Reshaping a nanobody against a cyanobacterial sugar ABC transporter permease

An arginine stood out on a strand near the target's N terminus, between a small leucine-rich patch and a pair of strands studded with glutamates and lysines. A loop carrying an aspartate and a proline flanked the site. The target was a sugar ABC transporter permease from Cyanobacteriota, possibly just one domain of it.

Target sequence: MFTASTVRLTIALVDSELDDEEKDQAVRQLLTEFQELDEVERAERVLDPAPPEGNKALGGFLVNLLLLEVNQANIKRLFGFVGDRLSGKPIELEVEANGKKLKVKASSQEELAAAIKAAQEFVAV

Starting nanobody: QVQLQESGGGLVQAGGSLRLSCAASERISSFIGVGWYRQAPGKEREFVATILPLDRTKYADSVKGRFTISRDNAKNTVYLQMNSLKPEDTAVYYCAAQAYAGRPDPDYWGQGTQVTVSS

This is the structural model for those sequences.
Amino acid sequence: MFTASTVRLTIALVDSELDDEEKDQAVRQLLTEFQELDEVERAERVLDPAPPEGNKALGGFLVNLLLLEVNQANIKRLFGFVGDRLSGKPIELEVEANGKKLKVKASSQEELAAAIKAAQEFVAV
Amino acid sequence: QVQLQESGGGLVQAGGSLRLSCAASERISSFIGVGWYRQAPGKEREFVATILPLDRTKYADSVKGRFTISRDNAKNTVYLQMNSLKPEDTAVYYCAAQAYAGRPDPDYWGQGTQVTVSS
């Protein structure tokens, strides 16, 4: 019996050359782009329970994190978008599906392609 | 119905150590964050420590370097190791879990466990 399920994808921008305001800007833009995709059921940010002094001006969110919920049927297309959009950017990905979790890192185009492939195989039945 | 149950509280002398446990009725990985808050008599409840996505941790400044949060997914348990305890650490400690993003406070709370640090 096959049941449609939601995959949770966490994306973290980990570029040490970006300050908190720059990371916030990048995550805000990504949030808007993901919210416009039919593949994404929900895209949200996570509030910071103890924000640094300046992050109150940034809405109190964890400035580098983005949470996505995606129907499993759409996840392969979403990984394609992530691979294209975030190519070459230092990121961490966490994929949760079926009670299991995969965490991968990527800081180059080649590492991102490998991370996306691993994530696709992880969510495949 | 999510349930969080704390244990490990008690009386300890200043400079001592204590380890709190929080057992969850759901998988810890299904929450966005699981962590600890505390409330001393006559004060507002304050954030202590949490585990966030990608296994990141965050601590209140008042406990950094003395407290360590960790988890054991097989046991569905989050721990707070409290070292170098001070009388000002005396409080009821609550385990709390955030299940939904975008909300200002955790969605689920335990009953609390008392920690008393004597001088």

Residues are numbered sequentially along each chain, not by an antibody scheme. All structures and outcomes here came from comparing computed predictions, and none was measured. Each round made substitutions in the best design so far, called the reference.

Round 1 tried L54E/A99Q/P104Q, which came out behind the starting design in the prediction. In CDR2, L54 had lain against the target's T10, A12, E92, L93, E94 and K103, with backbone hydrogen bonds to the last two. In CDR3, A99 and P104 had only grazed target R8 and L47, respectively. The variant could not be placed reliably. A glutamate beside two target glutamates was a plausible culprit, although it was not tested alone.

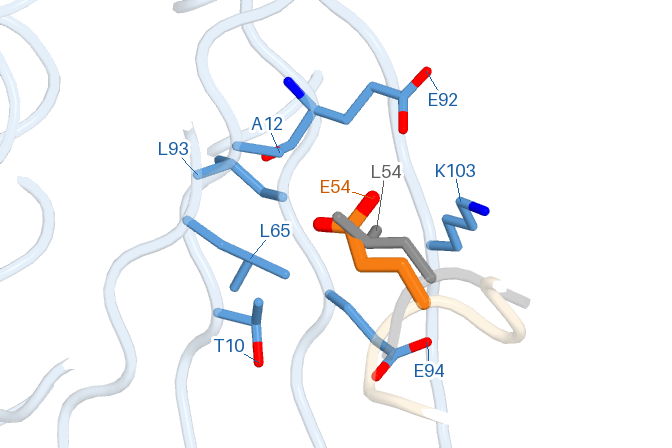
L54E beside target T10, A12, E92, E94 and K103, with the old side chain gray, the new one orange and the target's residues blue. Each close-up shows one of several predicted models, with close polar atoms joined by dashes; the text follows the consensus of the predictions, so the two can differ.

Round 2 made S29N/F31S/P53Q, and computed binding went down. CDR1's S29 had brushed target R8, E96 and K101, F31 had brushed R8, and CDR2's P53 had rested on target T10. No dependable complex emerged, so the loss could not be divided among the substitutions.

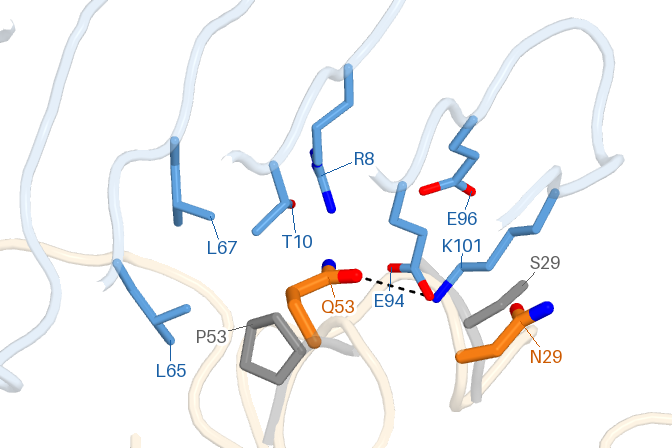
P53Q and S29N with target R8, T10, L65, L67, E96 and K101.

In round 3, R103G was predicted to diminish binding. This CDR3 arginine had made only glancing contact with target L47, yet the variant had no well-defined binding position. The contacts did not explain that, though glycine may have loosened the loop.

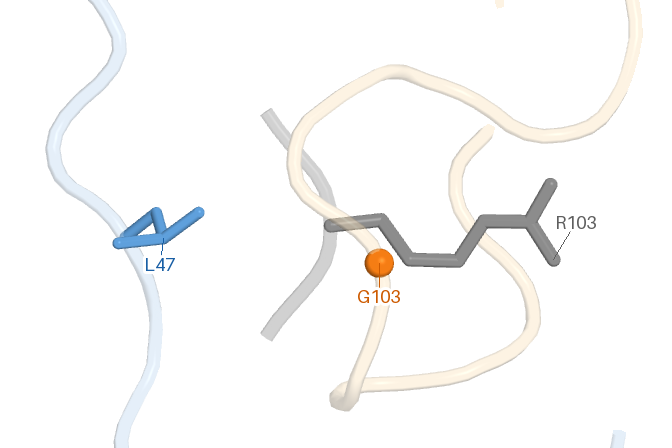
R103G next to target L47.

With K58H in round 4, predicted affinity decreased. CDR2's K58 had packed against target D48 and A50, forming a salt bridge to the first and a hydrogen bond to the backbone of the second. The variant's placement was uncertain, but histidine, shorter and mostly uncharged, probably made a poor partner for the aspartate.

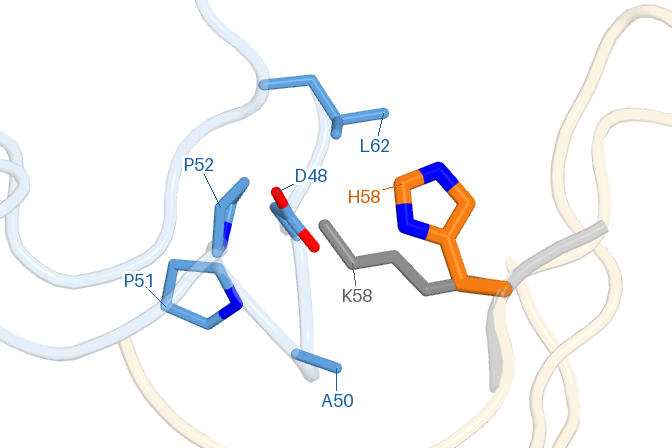
K58H near target D48, A50 and L62.

Round 5 tested P104A, which left computed binding about level, so the reference stayed. Alanine skimmed target L47 just as proline had, suggesting that the ring contributed little here.

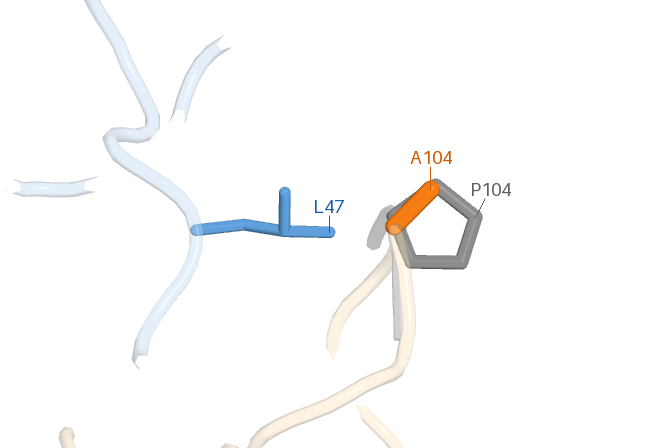
P104A beside target L47.

Round 6 took P53Q alone, and the modelled interaction got weaker. Proline had sat on target T10, whereas the glutamine variant could not be positioned with confidence. A polar amide may have been ill suited to a spot near the target's L65 and L67. This substitution could have been enough to explain round 2, without clearing the other two.

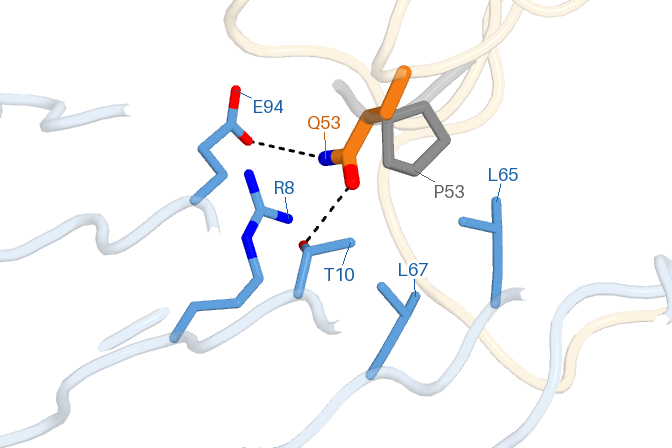
P53Q among target R8, T10, L65, L67 and E94.

In round 7, L54D/P104I came out behind in the prediction. Again there was no trustworthy arrangement to inspect. As in round 1, an acid replaced the well-packed leucine near target E92 and E94, so lost packing and charge repulsion were likely causes. A contribution from the binder's new I104 could not be excluded.

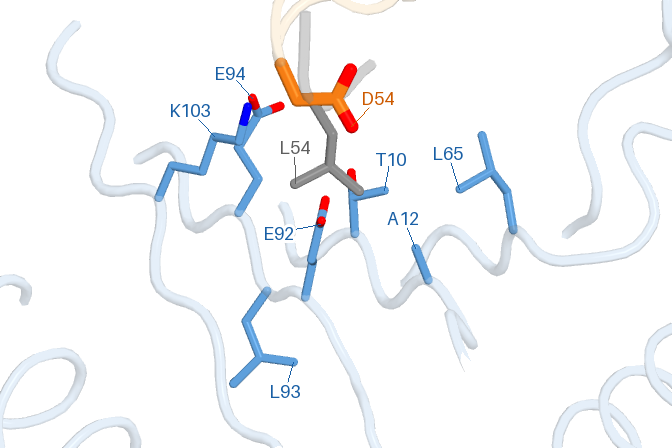
L54D, laid onto the earlier design's pose, with target T10, A12, E92, E94 and K103.

Round 8 combined S29F/Q98R/P104A, and predicted affinity increased, making this the new reference. Where serine had hardly reached, F29 lay against target E96, G99 and K101. In CDR3, Q98 had grazed target V46, while R98 hydrogen bonded to the backbone of target L47. The binder's A101 also gained a backbone-to-backbone bond with L47, although its I32 stopped packing against target V46 and L67. Since P104A alone had been neutral, the added aromatic surface, the arginine's longer reach or both probably supplied the gain.

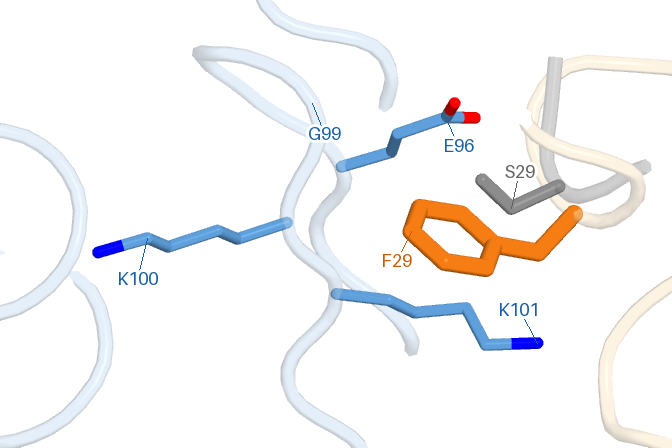
S29F with target E96, G99, K100 and K101.

Round 9 introduced P53A, and computed binding went down against the new reference. Alanine still touched target T10, and the binder's R56 picked up target L65. However, binder L52 lost target L62, and binder D55 lost a salt bridge to target K101 while moving away from target E94. The smaller, less rigid residue may have let CDR2 settle differently.

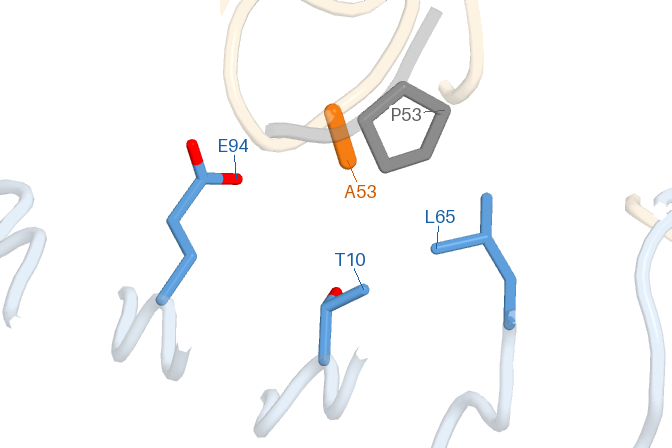
P53A near target T10, L65 and E94.

In round 10, K58R was predicted to boost binding and was carried forward. Arginine kept the salt bridge to target D48 and packed against that residue, whereas lysine had packed against target A50 and hydrogen bonded to its backbone. Taken with the histidine result, this suggested that the position needed a long, positive side chain, with the broad guanidinium group fitting the aspartate better.

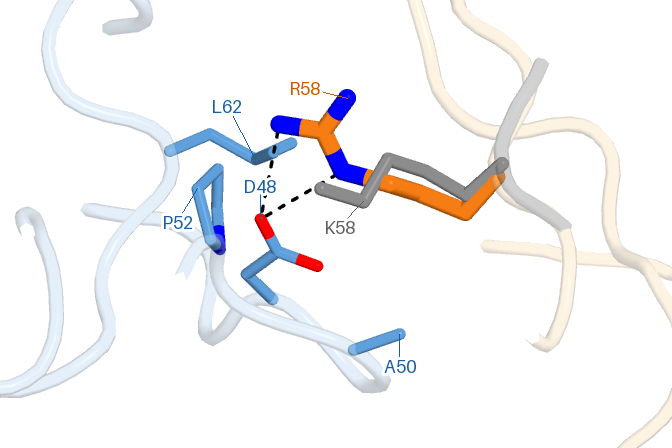
K58R with target D48, A50, P52 and L62.

Round 11 made the reversions F29S/A104P, and the modelled interaction got much weaker. F29 had covered target G99, K100 and K101 and made a backbone hydrogen bond to target R8, while serine packed only against target E96. Binder S30 also lost its bond to R8, and binder L54 lost target E92. New contacts from P104 to target L47 and from CDR1 to target M1 did not compensate. Given round 5, removal of the phenylalanine was the likelier cause.

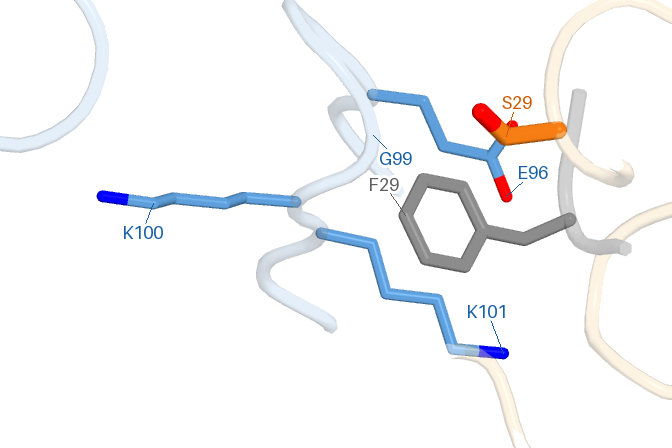
F29S beside target E96, G99, K100 and K101.

G102L, in round 12, came out ahead in the prediction and joined the reference. The CDR3 glycine had scarcely met target E44 and L47, whereas leucine packed against E44. A glutamate has nonpolar carbons behind its charged tip, and these presumably offered the leucine some surface to cover.

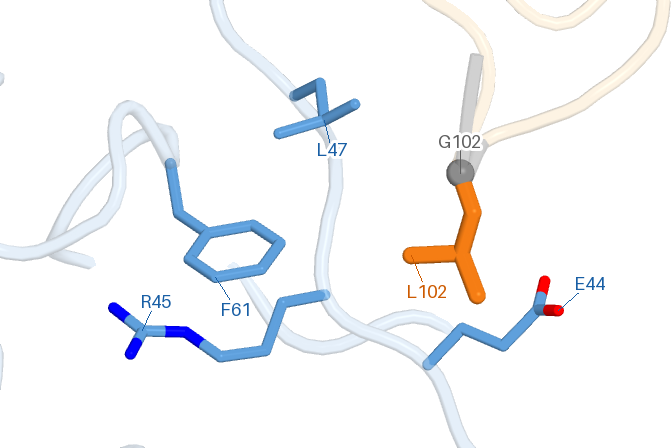
G102L among target E44, R45, L47 and F61.

Round 13 tried A99V, with predicted affinity essentially unchanged, and it was not kept. Neither side chain held a consistent contact with the target. The salt bridge from binder D55 to target K103 disappeared without an evident cost.

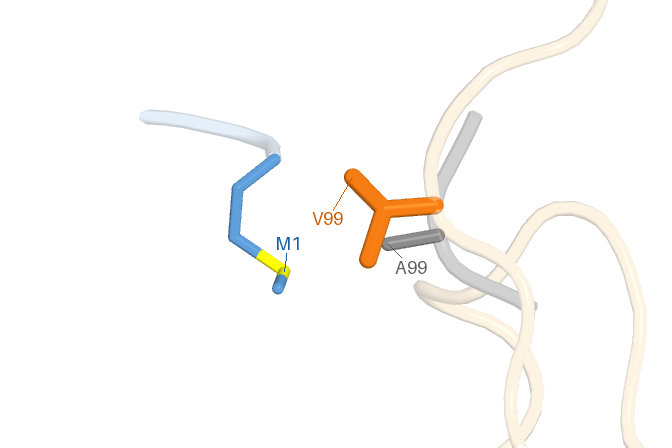
A99V shown with target M1.

Round 14 paired P53L/R56I, and computed binding went up, giving a new reference. L53 kept the contact with target T10 and extended to L65 and L67. R56 had formed a salt bridge with target E92 but also sat near the positive K103, and I56 traded both for packing against target L65. Binder L52 and L54 lost target L62 and E92, respectively, while binder D55 no longer crowded target E94. Better coverage of the leucine patch and less like-charge repulsion were reasonable explanations, but neither substitution could be credited alone.

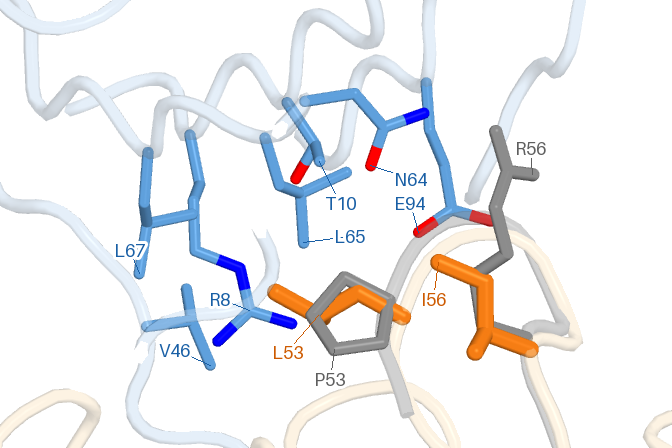
P53L and R56I with target T10, V46, L65, L67 and E94.

In round 15, D55T made the modelled interaction weaker. The CDR2 aspartate had formed a salt bridge with target K103, while threonine merely grazed target E94. Losing the charge pair was the simplest reading, although the same bridge had vanished harmlessly in round 13, so it may not have been the whole story.

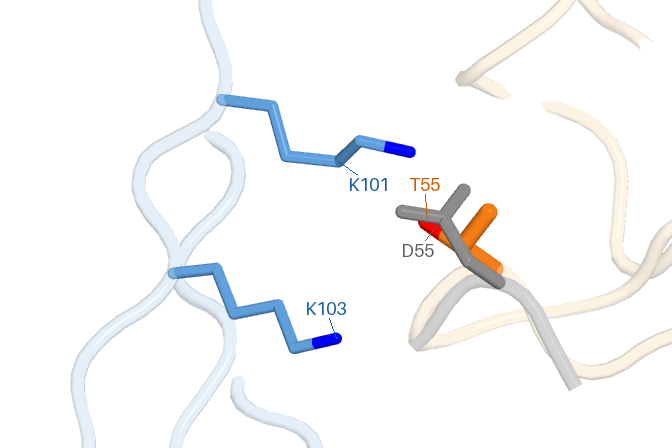
D55T near target K101 and K103.

Round 16 tested L54Y, and predicted affinity decreased. Tyrosine retained target A12, E94 and K103 and added L65 and E92, but the contact with T10 and the backbone hydrogen bonds to E94 and K103 were gone. Binder L53 also came off T10, even as binder L52 and I56 gained target L62. The bulky ring probably pushed CDR2 away from the strands, at a cost that extra packing could not repay.

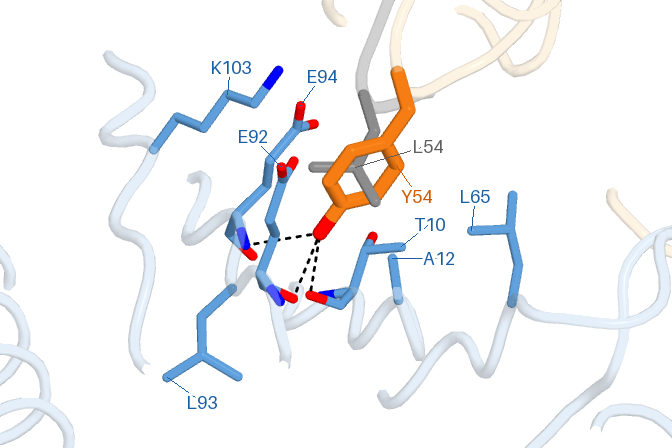
L54Y among target T10, A12, L65, E92, E94 and K103.

Round 17 brought S30G/D55Y/R98W, which came out far behind in the prediction. G30 preserved the backbone hydrogen bond to target R8 but lacked serine's bond to target E96. Y55 gave up the salt bridge to target K103, and W98 leaned on target P49 instead of bonding to the L47 backbone. Among other shifts, binder F29 gained a backbone bond to target K101 while binder L54 lost one to target E94. All three CDRs had surrendered a polar interaction, so no single substitution could take the blame.

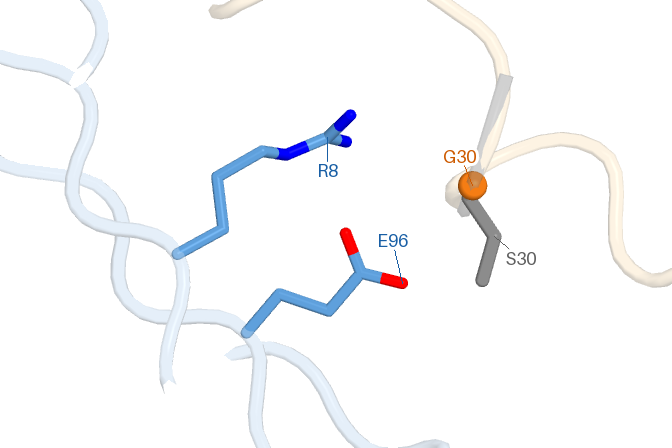
S30G beside target R8 and E96.

With I32V/R98A in round 18, computed binding went down sharply. In CDR1, valine skimmed target R8, V46 and L67 much as isoleucine had. Alanine at 98 lost the hydrogen bond to the target's L47 backbone and found no lasting contact in its place. That pointed to the arginine, also removed in round 17, although it was never changed on its own.

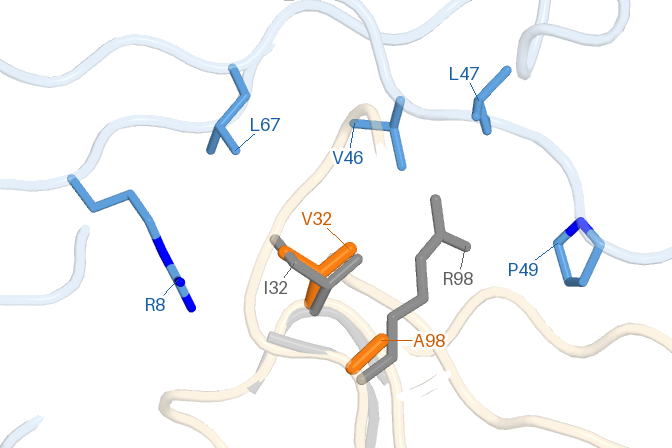
I32V and R98A with target R8, V46, L47, P49 and L67.

The best design was the reference from round 14, carrying S29F/P53L/R56I/K58R/Q98R/G102L/P104A. It came out far ahead of the start in the prediction, with a confidently modelled interface.

Final nanobody: QVQLQESGGGLVQAGGSLRLSCAASERIFSFIGVGWYRQAPGKEREFVATILLLDITRYADSVKGRFTISRDNAKNTVYLQMNSLKPEDTAVYYCAARAYALRADPDYWGQGTQVTVSS

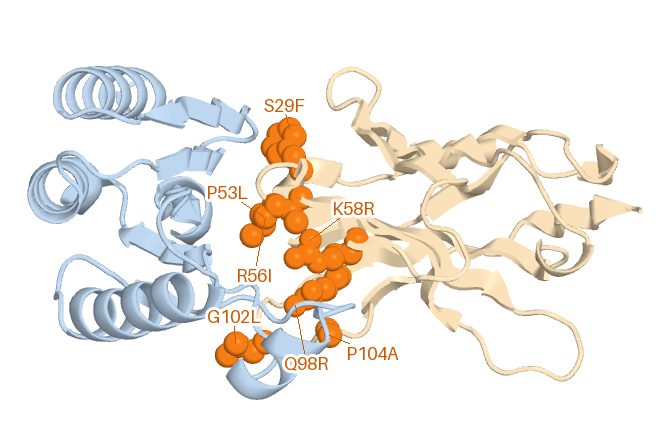
The whole final complex, with the target pale blue, the binder pale orange and the side chains that differ from the start as orange spheres.

The predictions favored a binder that engaged this target with all three CDRs. In CDR1, that meant an aromatic residue at 29 lying across target E96 and G99 to K101, with serine at 30 bonding to target R8 and E96. In CDR2, they favored aliphatic side chains at 53 and 56 over the target's leucine patch, leucine at 54 with its backbone bonds intact, aspartate at 55 facing target K103, and arginine at 58 facing target D48. In CDR3, they favored arginine at 98 reaching the target's L47 backbone and leucine at 102 against target E44, while 99 and 104 tolerated the small nonpolar changes tried. The changes to avoid were glutamine or alanine at 53, tyrosine at 54, threonine at 55, histidine at 58 and glycine at 103. Judging from combined substitutions, the predictions also disfavored an acid at 54 and the loss of either F29 or R98.